The target was the putative HTH-type transcriptional regulator YgaV from Pseudomonadota: MTPEDQDELDVRIASMAKALGHPARLKILRLLARTPGCIGGDIVEAVGLAQSTVSEHLRILKAAGVIEGQIVPPRVCYSLAAGALTPLAVLTRDLEIAGRESGGCVTPISDQG

The starting binder was a 126-residue nanobody: EVQLVESGGGLVQPGGSLRLSCAASGRIVRINPMAWYRQAPGKGRELVAGISRSGRANYADSVKGRFTISRDNAKNTLYLQMNSLRPEDTAVYYCAAEVVVLSDDDYYDLDDELYWGQGTLVTVSS

Co-folded model of the target and the binder:
């Protein structure tokens, strides 16, 4: 993996993590996880927020690639984007493992020069 | 900037076929859903077919069974195969897409509005 490939992956993961960083968006994701496709009205009812606020949350989730929508006027169907969260899942797993294996905080002696 | 360019329109006899293409170019992270719309003279713009990034397609009732939408995500290209064409299919056909770009802060972002092509004319007549 080149440094440029790692930078792209970090941007992708950061975008996903940022998109998950709101309680209302987590409610939307849980709703979608248990319901194949749903109309925007169902999402508004489930989270108890104004329609314009729900639309902004959906925009953020779509941009990050966590959900996908389908252009079907006058309605929109949303679903989870299959496999989208795998890079974030791998990162969090790897960090959890590293944190359990840490031997503690050390001062780098070789930097005292 | 992002541009959508349609091609493949033309004059065809009733019962004939055409294949439309829409190529996207510019600084694009990803294209989310894409769609074909059409506008006949004196009428409003209507959805013909849409397709999600994962390939789930939907169609207007008037074209079901005759038109097939598809996309090539590697080429950022949208297609519409139009079979069994009728005079009422005569219209300017437009490509539309929801495009994800990189923000100034290096996060994925998208505009609230779709990107649109300039259109390609399809005429079905004897």
């Amino acid at each position: 993996m080149t440094p440029e490939d790692q930078d792209e992956l970090d941007v992708r993961i950061a975008s996903m993590a940022k998109a998950l960083g709101h309680p209302a968006r987590l409610k939307i994701l849980r709703l979608l996880a248990r319901t194949p496709g749903c109309i925007g009205g169902d999402i508004v009812e489930a989270v108890g927020l104004a329609q314009s606020t729900v639309s902004e949350h959906l925009r953020i989730l779509k941009a990050a690639g966590v959900i996908e929508g389908q252009i079907v006027p006058p309605r929109v169907c949303y679903s989870l984007a299959a496999g989208a969260l795998t890079p974030l899942a791998v990162l969090t797993r790897d960090l959890e493992i590293a944190g359990r294996e840490s031997g503690g905080c050390v001062t780098p002696i070789s930097d005292q020069g | 900037e992002v541009q959508l360019v349609e091609s493949g329109g033309g004059l065809v006899q009733p019962g004939g076929s055409l294949r439309l293409s829409c190529a996207a170019s510019g600084r694009i992270v990803r294209i989310n859903p894409m769609a074909w719309y059409r506008q006949a003279p004196g009428k409003g713009r209507e959805l013909v077919a849409g397709i999600s990034r994962s390939g789930r397609a939907n169609y207007a009732d008037s074209v079901k069974g005759r038109f097939t939408i598809s996309r090539d995500n590697a080429k950022n290209t949208l297609y519409l195969q139009m079979n069994s064409l009728r005079p009422e299919d005569t219209a300017v056909y437009y490509c539309a897409a929801e495009v994800v770009v990189l923000s100034d802060d290096d996060y994925y972002d998208l505009d609230d509005e779709l990107y649109w092509g300039q259109g390609t004319l399809v005429t079905v007549s004897s």

The site comprised two helical stretches of the target, Val11 to Lys18 and Arg59 to Ala64, and a strand from Glu68 to Val72, with Pro73 and Ser79 nearby. The binder's CDR3 lay across the helices, its CDR2 met the strand, and its CDR1 reached both the strand and the end of the second helical stretch.

Residues are numbered sequentially along each chain, not by an antibody scheme. All structures and binding effects described here were predicted by a model, and none is an experimental finding.

## Mutant 1: positions 33 and 109

By the model's reckoning, the mutant with Pro33→Thr and Asp109→Tyr was a stronger binder than the starting design. Thr33 kept proline's packing against target Ile71 and added a hydrogen bond to the backbone of target Gly69. Tyr109 gave up a salt bridge to target Arg59 for a glancing contact, and binder Asp112 lost its bridge to the same arginine. The new hydrogen bond may have outweighed these losses, though neither mutation was tested alone. Both were carried forward.

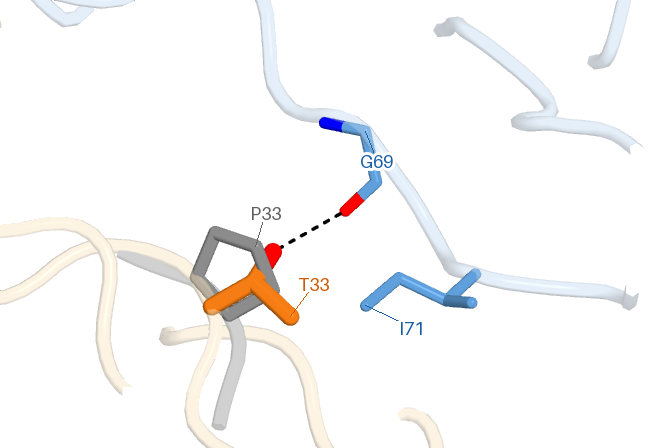
Pro33→Thr beside target Gly69 and Ile71, with the old side chain gray, the new one orange and target residues blue. In every panel, a dashed line is a polar contact in that particular model; only those that persist from model to model count as bonds in the text.

## Mutant 2: positions 33 and 112

All told, the mutant with Thr33→Asn and Asp112→Gln was predicted to bind far more weakly than the best design so far. No reliable complex emerged. Since Asp112 had only brushed target Arg59, the likelier cause was the loss of threonine's fit against target Gly69 and Ile71, but either mutation could have contributed.

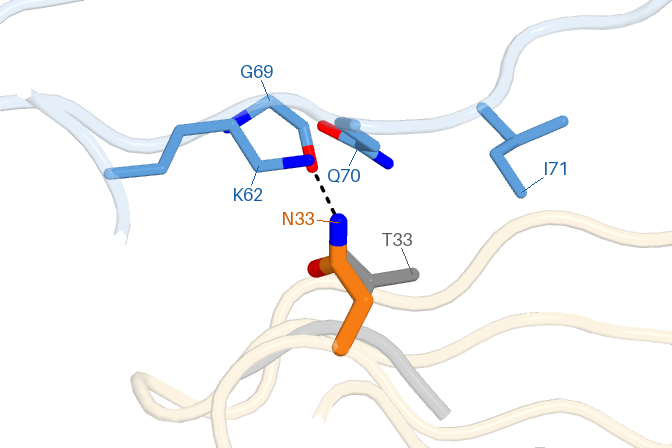
Thr33→Asn near target Lys62, Gly69, Gln70 and Ile71.

## Mutant 3: position 110

The computed affinity of the Leu110→Phe mutant came out far behind that of the best design so far. Leucine had nestled against target Arg59, Lys62 and Ala63 while its backbone hydrogen-bonded to the arginine. The mutant could not be placed with confidence, perhaps because a rigid ring did not fit where the smaller, branched side chain had.

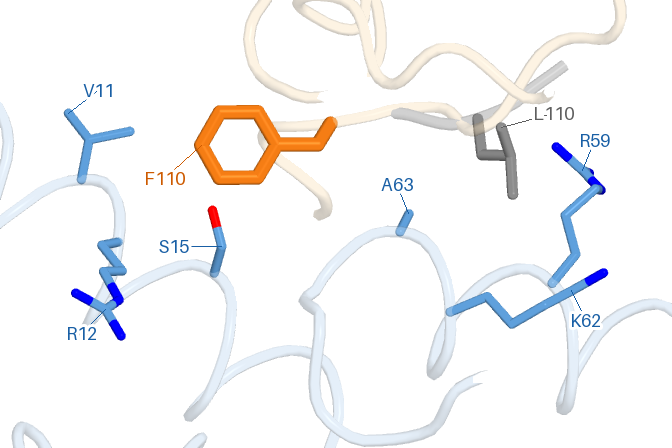
Leu110→Phe, overlaid on the earlier pose, with target residues including Arg59, Lys62 and Ala63.

## Mutant 4: position 108

Under Tyr108→Gln, predicted binding was far worse. The tyrosine had spanned both helical stretches, touching target Val11, Arg12, Ser15, Ala63 and Ala64. The model found no dependable arrangement for the mutant. A slender, polar glutamine probably could not replace the ring's broad packing surface.

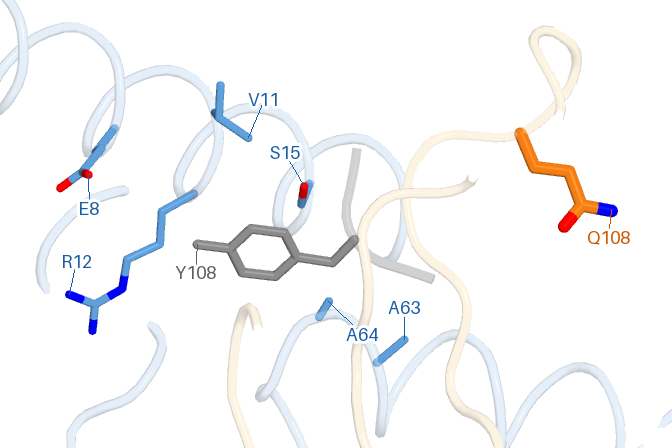
Tyr108→Gln, overlaid on the earlier pose, near target Val11, Arg12, Ser15, Ala63 and Ala64.

## Mutant 5: positions 30 and 58

Owing to Arg30→Leu and Asn58→Phe, the modelled complex weakened greatly, and its geometry became uncertain. Arg30 had hydrogen-bonded to the backbone of target Lys62 and Ala63, and Asn58 to that of target Ile71. Neither hydrophobic side chain could supply such bonds, a plausible reason for their joint cost.

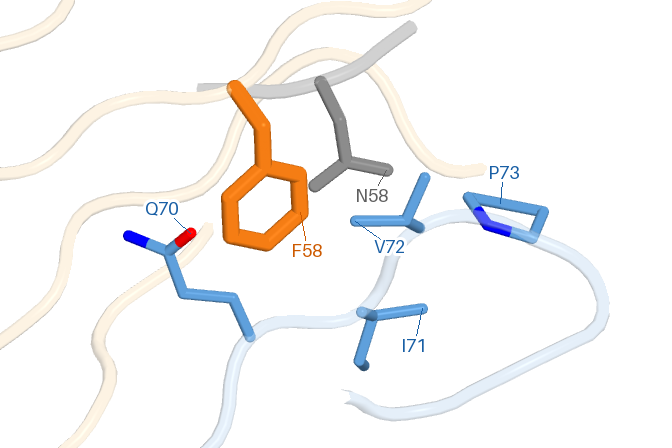
Asn58→Phe alongside target Gln70, Ile71, Val72 and Pro73.

## Mutant 6: position 52

With Ser52→Val in place, predicted binding rose. Serine had hydrogen-bonded to target Glu68 and rested against it. Valine gave up the bond but packed against both Glu68 and Gln70 of the target, and binder Arg56 and Asn58 gained hydrogen bonds to that glutamine. Covering the carbon stems of these polar side chains was apparently worth more than the lost bond. Val52 joined the best design so far.

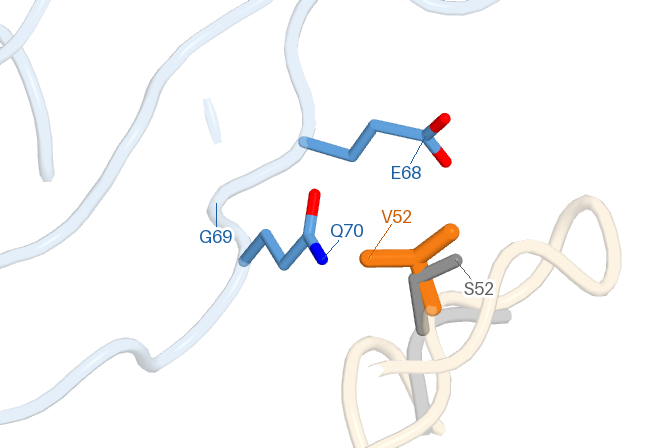
Ser52→Val facing target Glu68, Gly69 and Gln70.

## Mutant 7: positions 30, 107 and 114

The mutant with Arg30→Ser, Tyr107→Leu and Leu114→Phe was, in the model's estimate, a far weaker binder than the best design so far. Its placement was unresolved. It lacked both the arginine that had bonded to the target backbone and the ring that had covered target Ala14, Ser15 and Lys18, while Leu114 had had no steady contact to lose. This mutant alone could not show which change mattered.

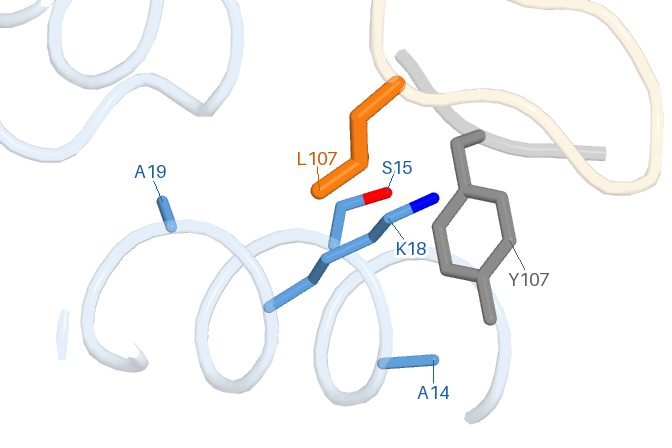
Tyr107→Leu beside target Ala14, Ser15, Lys18 and Ala19.

## Mutant 8: positions 109 and 110

Overall, the mutant with Tyr109→Trp and Leu110→Gly was expected to bind much more weakly. Trp109 made more contact than tyrosine had, reaching target Arg12, Ser15 and Ala64. Gly110, however, lost leucine's packing and backbone hydrogen bond and merely grazed target Ala63. The new aromatic contacts seemingly could not make up for an emptied, more flexible position 110.

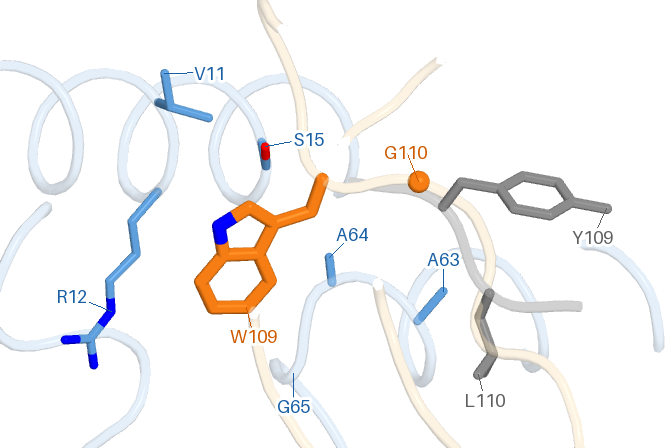
Tyr109→Trp and Leu110→Gly near target Arg12, Ser15, Ala63 and Ala64, with the old binder overlaid on the new pose.

## Mutant 9: position 56

The predicted affinity of the Arg56→Ser mutant came out about even with that of the best design so far. Serine lost a salt bridge to target Glu68 and hydrogen bonds to target Gln70 and Ser79. Binder Arg53 and Ser54 gained backbone hydrogen bonds to the same glutamate, which may have compensated. Arg56 was retained.

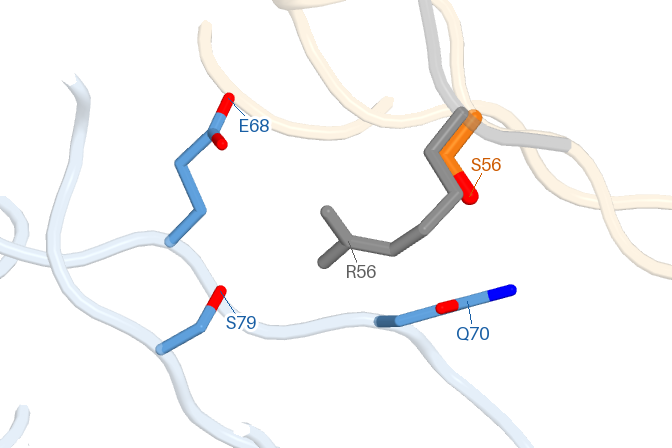
Arg56→Ser with target Glu68, Gln70 and Ser79.

## Mutant 10: positions 102 and 107

Under Leu102→Ile and Tyr107→Leu, computed binding was essentially unaffected. Position 102 still only skimmed target Val11. Leu107 held on to target Ala14 and Lys18 but let go of Ser15, and binder Asp105 gained a salt bridge to that lysine. The ring at 107 thus appeared dispensable, although neither mutation was adopted here.

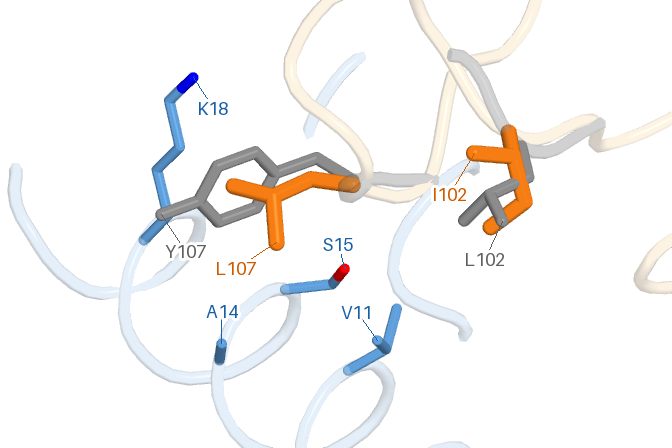
Tyr107→Leu and Leu102→Ile near target Val11, Ala14, Ser15 and Lys18.

## Mutant 11: position 58

As a result of Asn58→Gln, the predicted complex weakened. Glutamine lay against target Gln70 and Val72 but made neither of asparagine's hydrogen bonds, to target Gln70 and the Ile71 backbone. Binder Arg56 also lost its bond to target Gln70. One extra methylene probably carried the amide out of register with the strand.

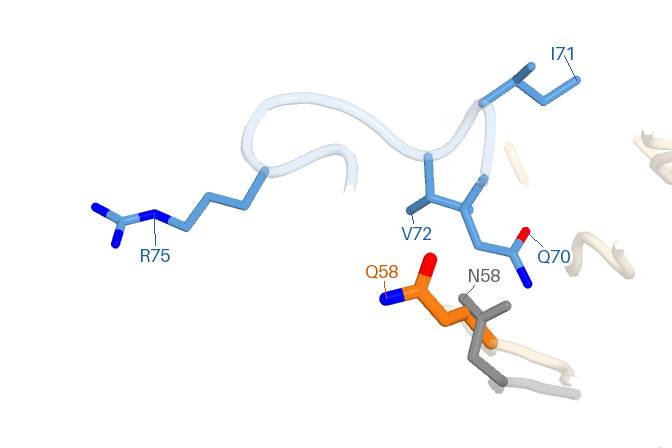
Asn58→Gln beside target Gln70, Ile71, Val72 and Arg75.

## Mutant 12: positions 58, 102 and 107

With Asn58→Val, Leu102→Trp and Tyr107→Thr in place, modelled binding fell steeply. Val58 touched target Gln70 without hydrogen-bonding to the strand, and Thr107 made no lasting contact where tyrosine had covered the helix. Trp102 packed more fully against target Val11, but apparently too little was gained to offset the losses.

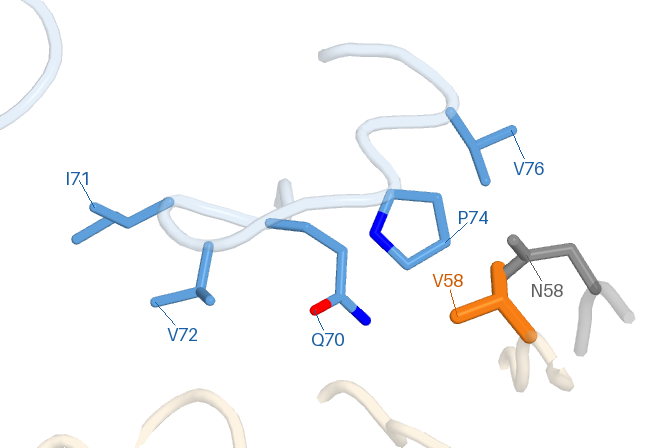
Asn58→Val with target Gln70, Ile71, Val72, Pro74 and Val76.

## Mutant 13: position 112

The model judged the Asp112→Thr mutant a far weaker binder than the best design so far. In that design Asp112 again formed a salt bridge with target Arg59, despite the like charge of target Glu56 nearby. Thr112 lay against target Ala63 instead, and binder Asp111 took over the bridge. Farther away, binder Arg56 lost its salt bridge and Asn58 its bond to target Gln70. This suggested a wider shift, but the contacts did not fully explain so large an effect.

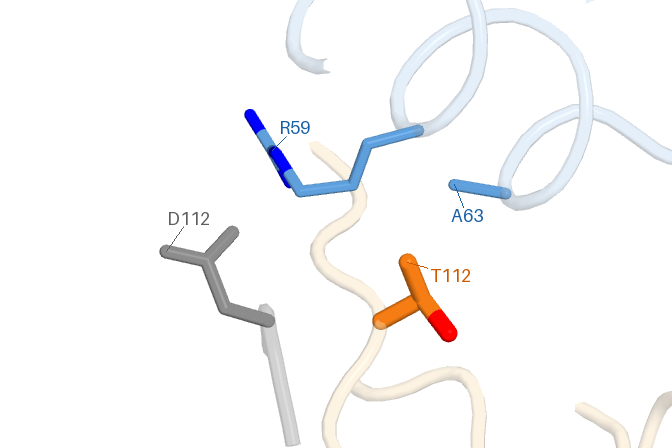
Asp112→Thr near target Arg59 and Ala63, with the old binder overlaid on the new pose.

## Mutant 14: position 54

On balance, the Ser54→Lys mutant was computed to bind far more weakly. Serine had hydrogen-bonded to target Glu68. Despite its complementary charge, lysine bonded to the backbone of target Ala82 instead, and binder Val52 and Asn58 lost packing along the strand. The side chain was probably too long for this close approach.

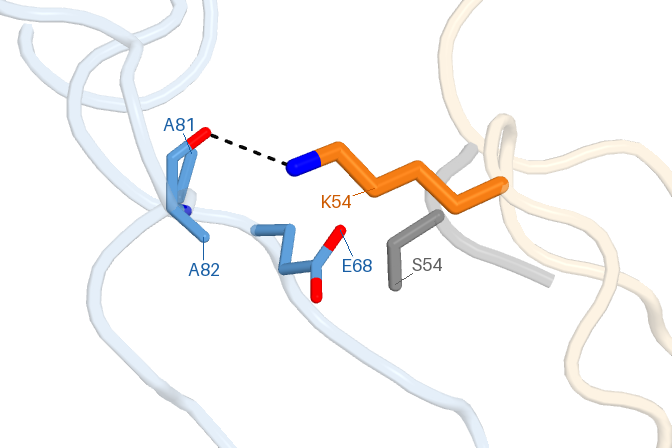
Ser54→Lys with target Glu68, Ala81 and Ala82.

## Mutant 15: positions 106, 107 and 114

The predicted affinity of the mutant with Asp106→Gly, Tyr107→Leu and Leu114→Phe, set against the best design so far, came out ahead. Phe114 packed against target Ile71, where leucine had made no steady contact. Leu107 kept only target Ala14, and position 106 stayed at the fringe of target Val11. The added hydrophobic contact may have helped, as may glycine's freedom in the loop, but neither was isolated.

All three mutations were carried forward. Two had also appeared in mutant 7, casting suspicion on its remaining mutation, Arg30→Ser.

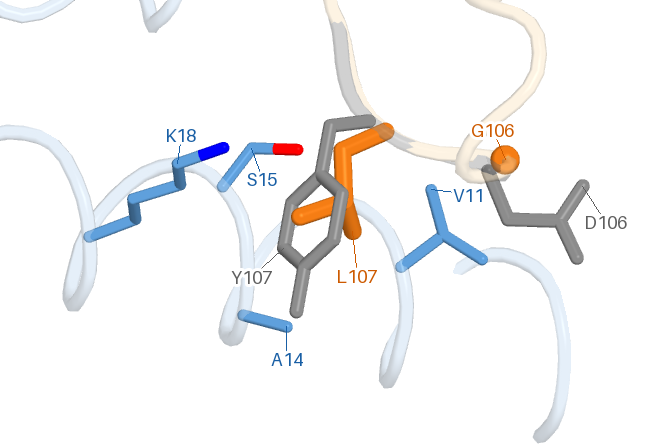
Tyr107→Leu and Asp106→Gly near target Val11, Ala14, Ser15 and Lys18.

## Mutant 16: positions 107, 108 and 112

Under Leu107→Ser, Tyr108→Asp and Asp112→Ser, modelled binding was much worse. Ser107 left target Ala14, Asp108 exchanged tyrosine's broad packing for a salt bridge to target Lys18, and position 112 made only faint contact before and after. Binder Leu110 also lost its hold on target Arg59 and Lys62. An ion pair seemed a poor substitute for nonpolar cover over the helices.

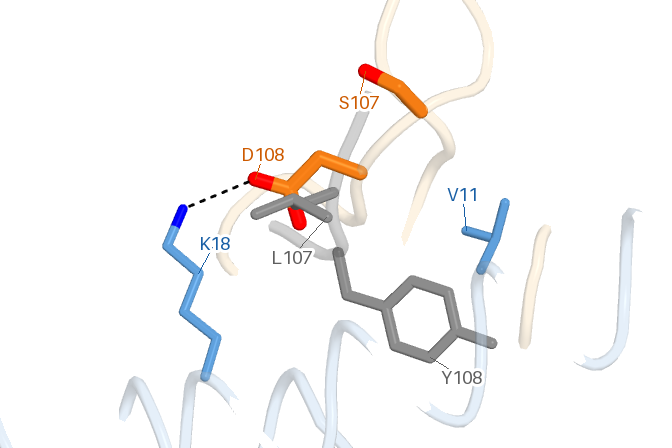
Tyr108→Asp and Leu107→Ser near target Val11 and Lys18, with the old binder overlaid on the new pose.

## Mutant 17: positions 54 and 106

Owing to Ser54→Glu and Gly106→Arg, the complex was predicted to weaken sharply, and no trustworthy structure resulted. Glutamate would have put a negative charge where serine had bonded to target Glu68. Repulsion or crowding there was plausible, though replacing the peripheral Gly106 could also have disturbed CDR3.

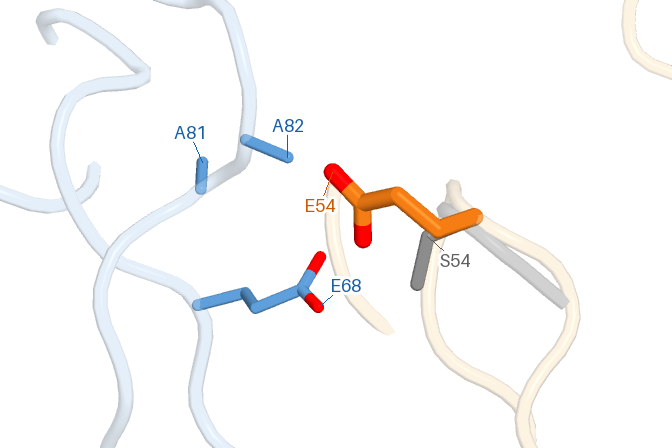
Ser54→Glu, overlaid on the earlier pose, with target Glu68, Ala81 and Ala82.

## Mutant 18: positions 30 and 106

With Arg30→Leu and Gly106→Asp in place, expected binding fell far below that of the best design so far. The model could not settle on a binding mode. Because Asp106 had been tolerated in earlier designs, the likelier cause was the loss of arginine's hydrogen bonds to the backbone of target Lys62 and Ala63.

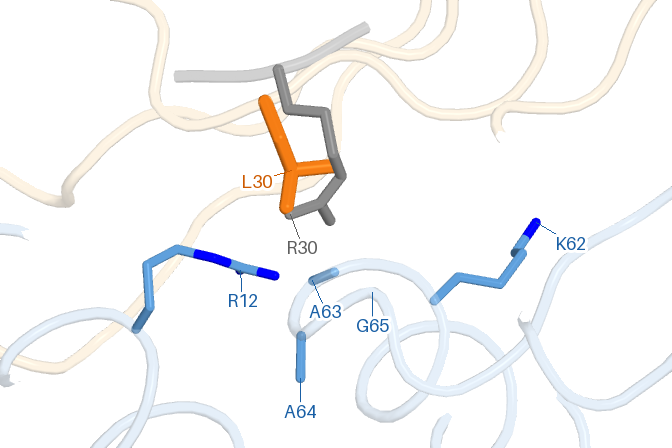
Arg30→Leu near target Arg12, Lys62, Ala63, Ala64 and Gly65.

## Mutant 19: positions 98, 109 and 110

By the model's reckoning, the mutant with Glu98→Trp, Tyr109→Ile and Leu110→Gln was a far weaker binder than the best design so far. Its contacts could not be assigned reliably. Tyr109 had been marginal, but Glu98 had formed a salt bridge with target Lys62 and Leu110 had packed against the same lysine. Removing both partners may have undone this part of the interface.

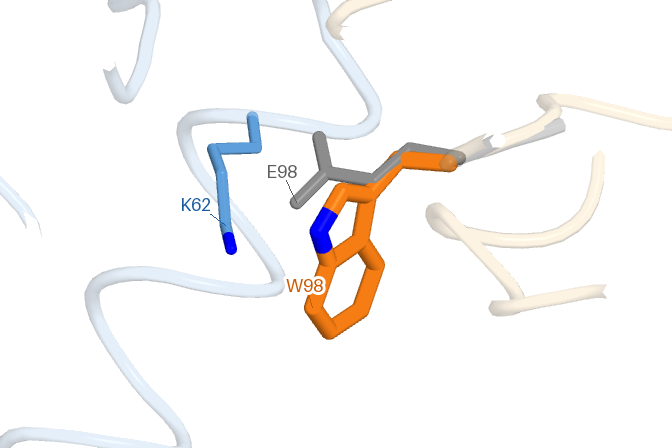
Glu98→Trp, overlaid on the earlier pose, beside target Lys62.

## What the predictions favored

The best design overall was mutant 15, which carried Pro33→Thr, Ser52→Val, Asp106→Gly, Tyr107→Leu, Asp109→Tyr and Leu114→Phe. It was predicted to bind far better than the starting design, through a confidently modelled interface.

Its sequence was: EVQLVESGGGLVQPGGSLRLSCAASGRIVRINTMAWYRQAPGKGRELVAGIVRSGRANYADSVKGRFTISRDNAKNTLYLQMNSLRPEDTAVYYCAAEVVVLSDDGLYYLDDEFYWGQGTLVTVSS

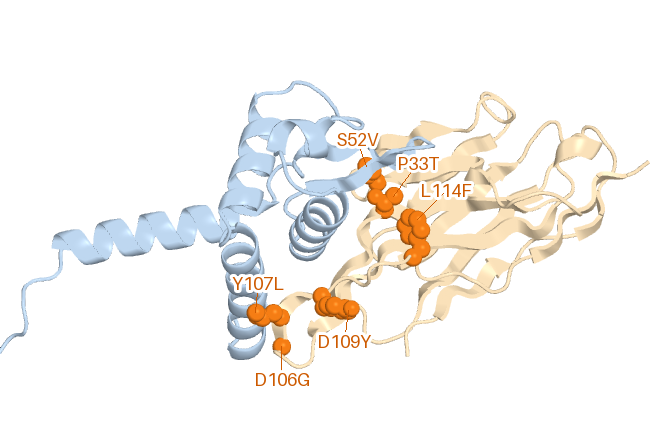
The whole final complex, with the target pale blue, the binder pale orange and side chains that differ from the start as orange spheres.

Over the target's helices, the predictions favored a broad aromatic ring at binder position 108 and leucine at 110. Position 107 accepted tyrosine or leucine, whereas small polar residues there appeared only in poorly faring combinations. Binder Arg30 bonded to the backbone at the helix end, where free carbonyls suit a positive donor, and every mutant lacking it fared badly, though each carried other mutations too. Binder Glu98 paired with target Lys62, and aspartate was preferred to threonine at 112 even though its salt bridge came and went.

Along the target's strand, the predictions favored short hydrogen-bonding side chains, the binder's Thr33, Ser54 and Asn58, surrounded by nonpolar packing. Binder Val52 covered target Glu68 and Gln70, while binder Leu47 and Phe114 lay against target Ile71. Binder Arg56 could give way to serine with little predicted change.

The changes to avoid, on these predictions, were longer side chains at binder positions 54 and 58, small polar replacements for Tyr108, a larger or much smaller residue at 110, and removal of Arg30.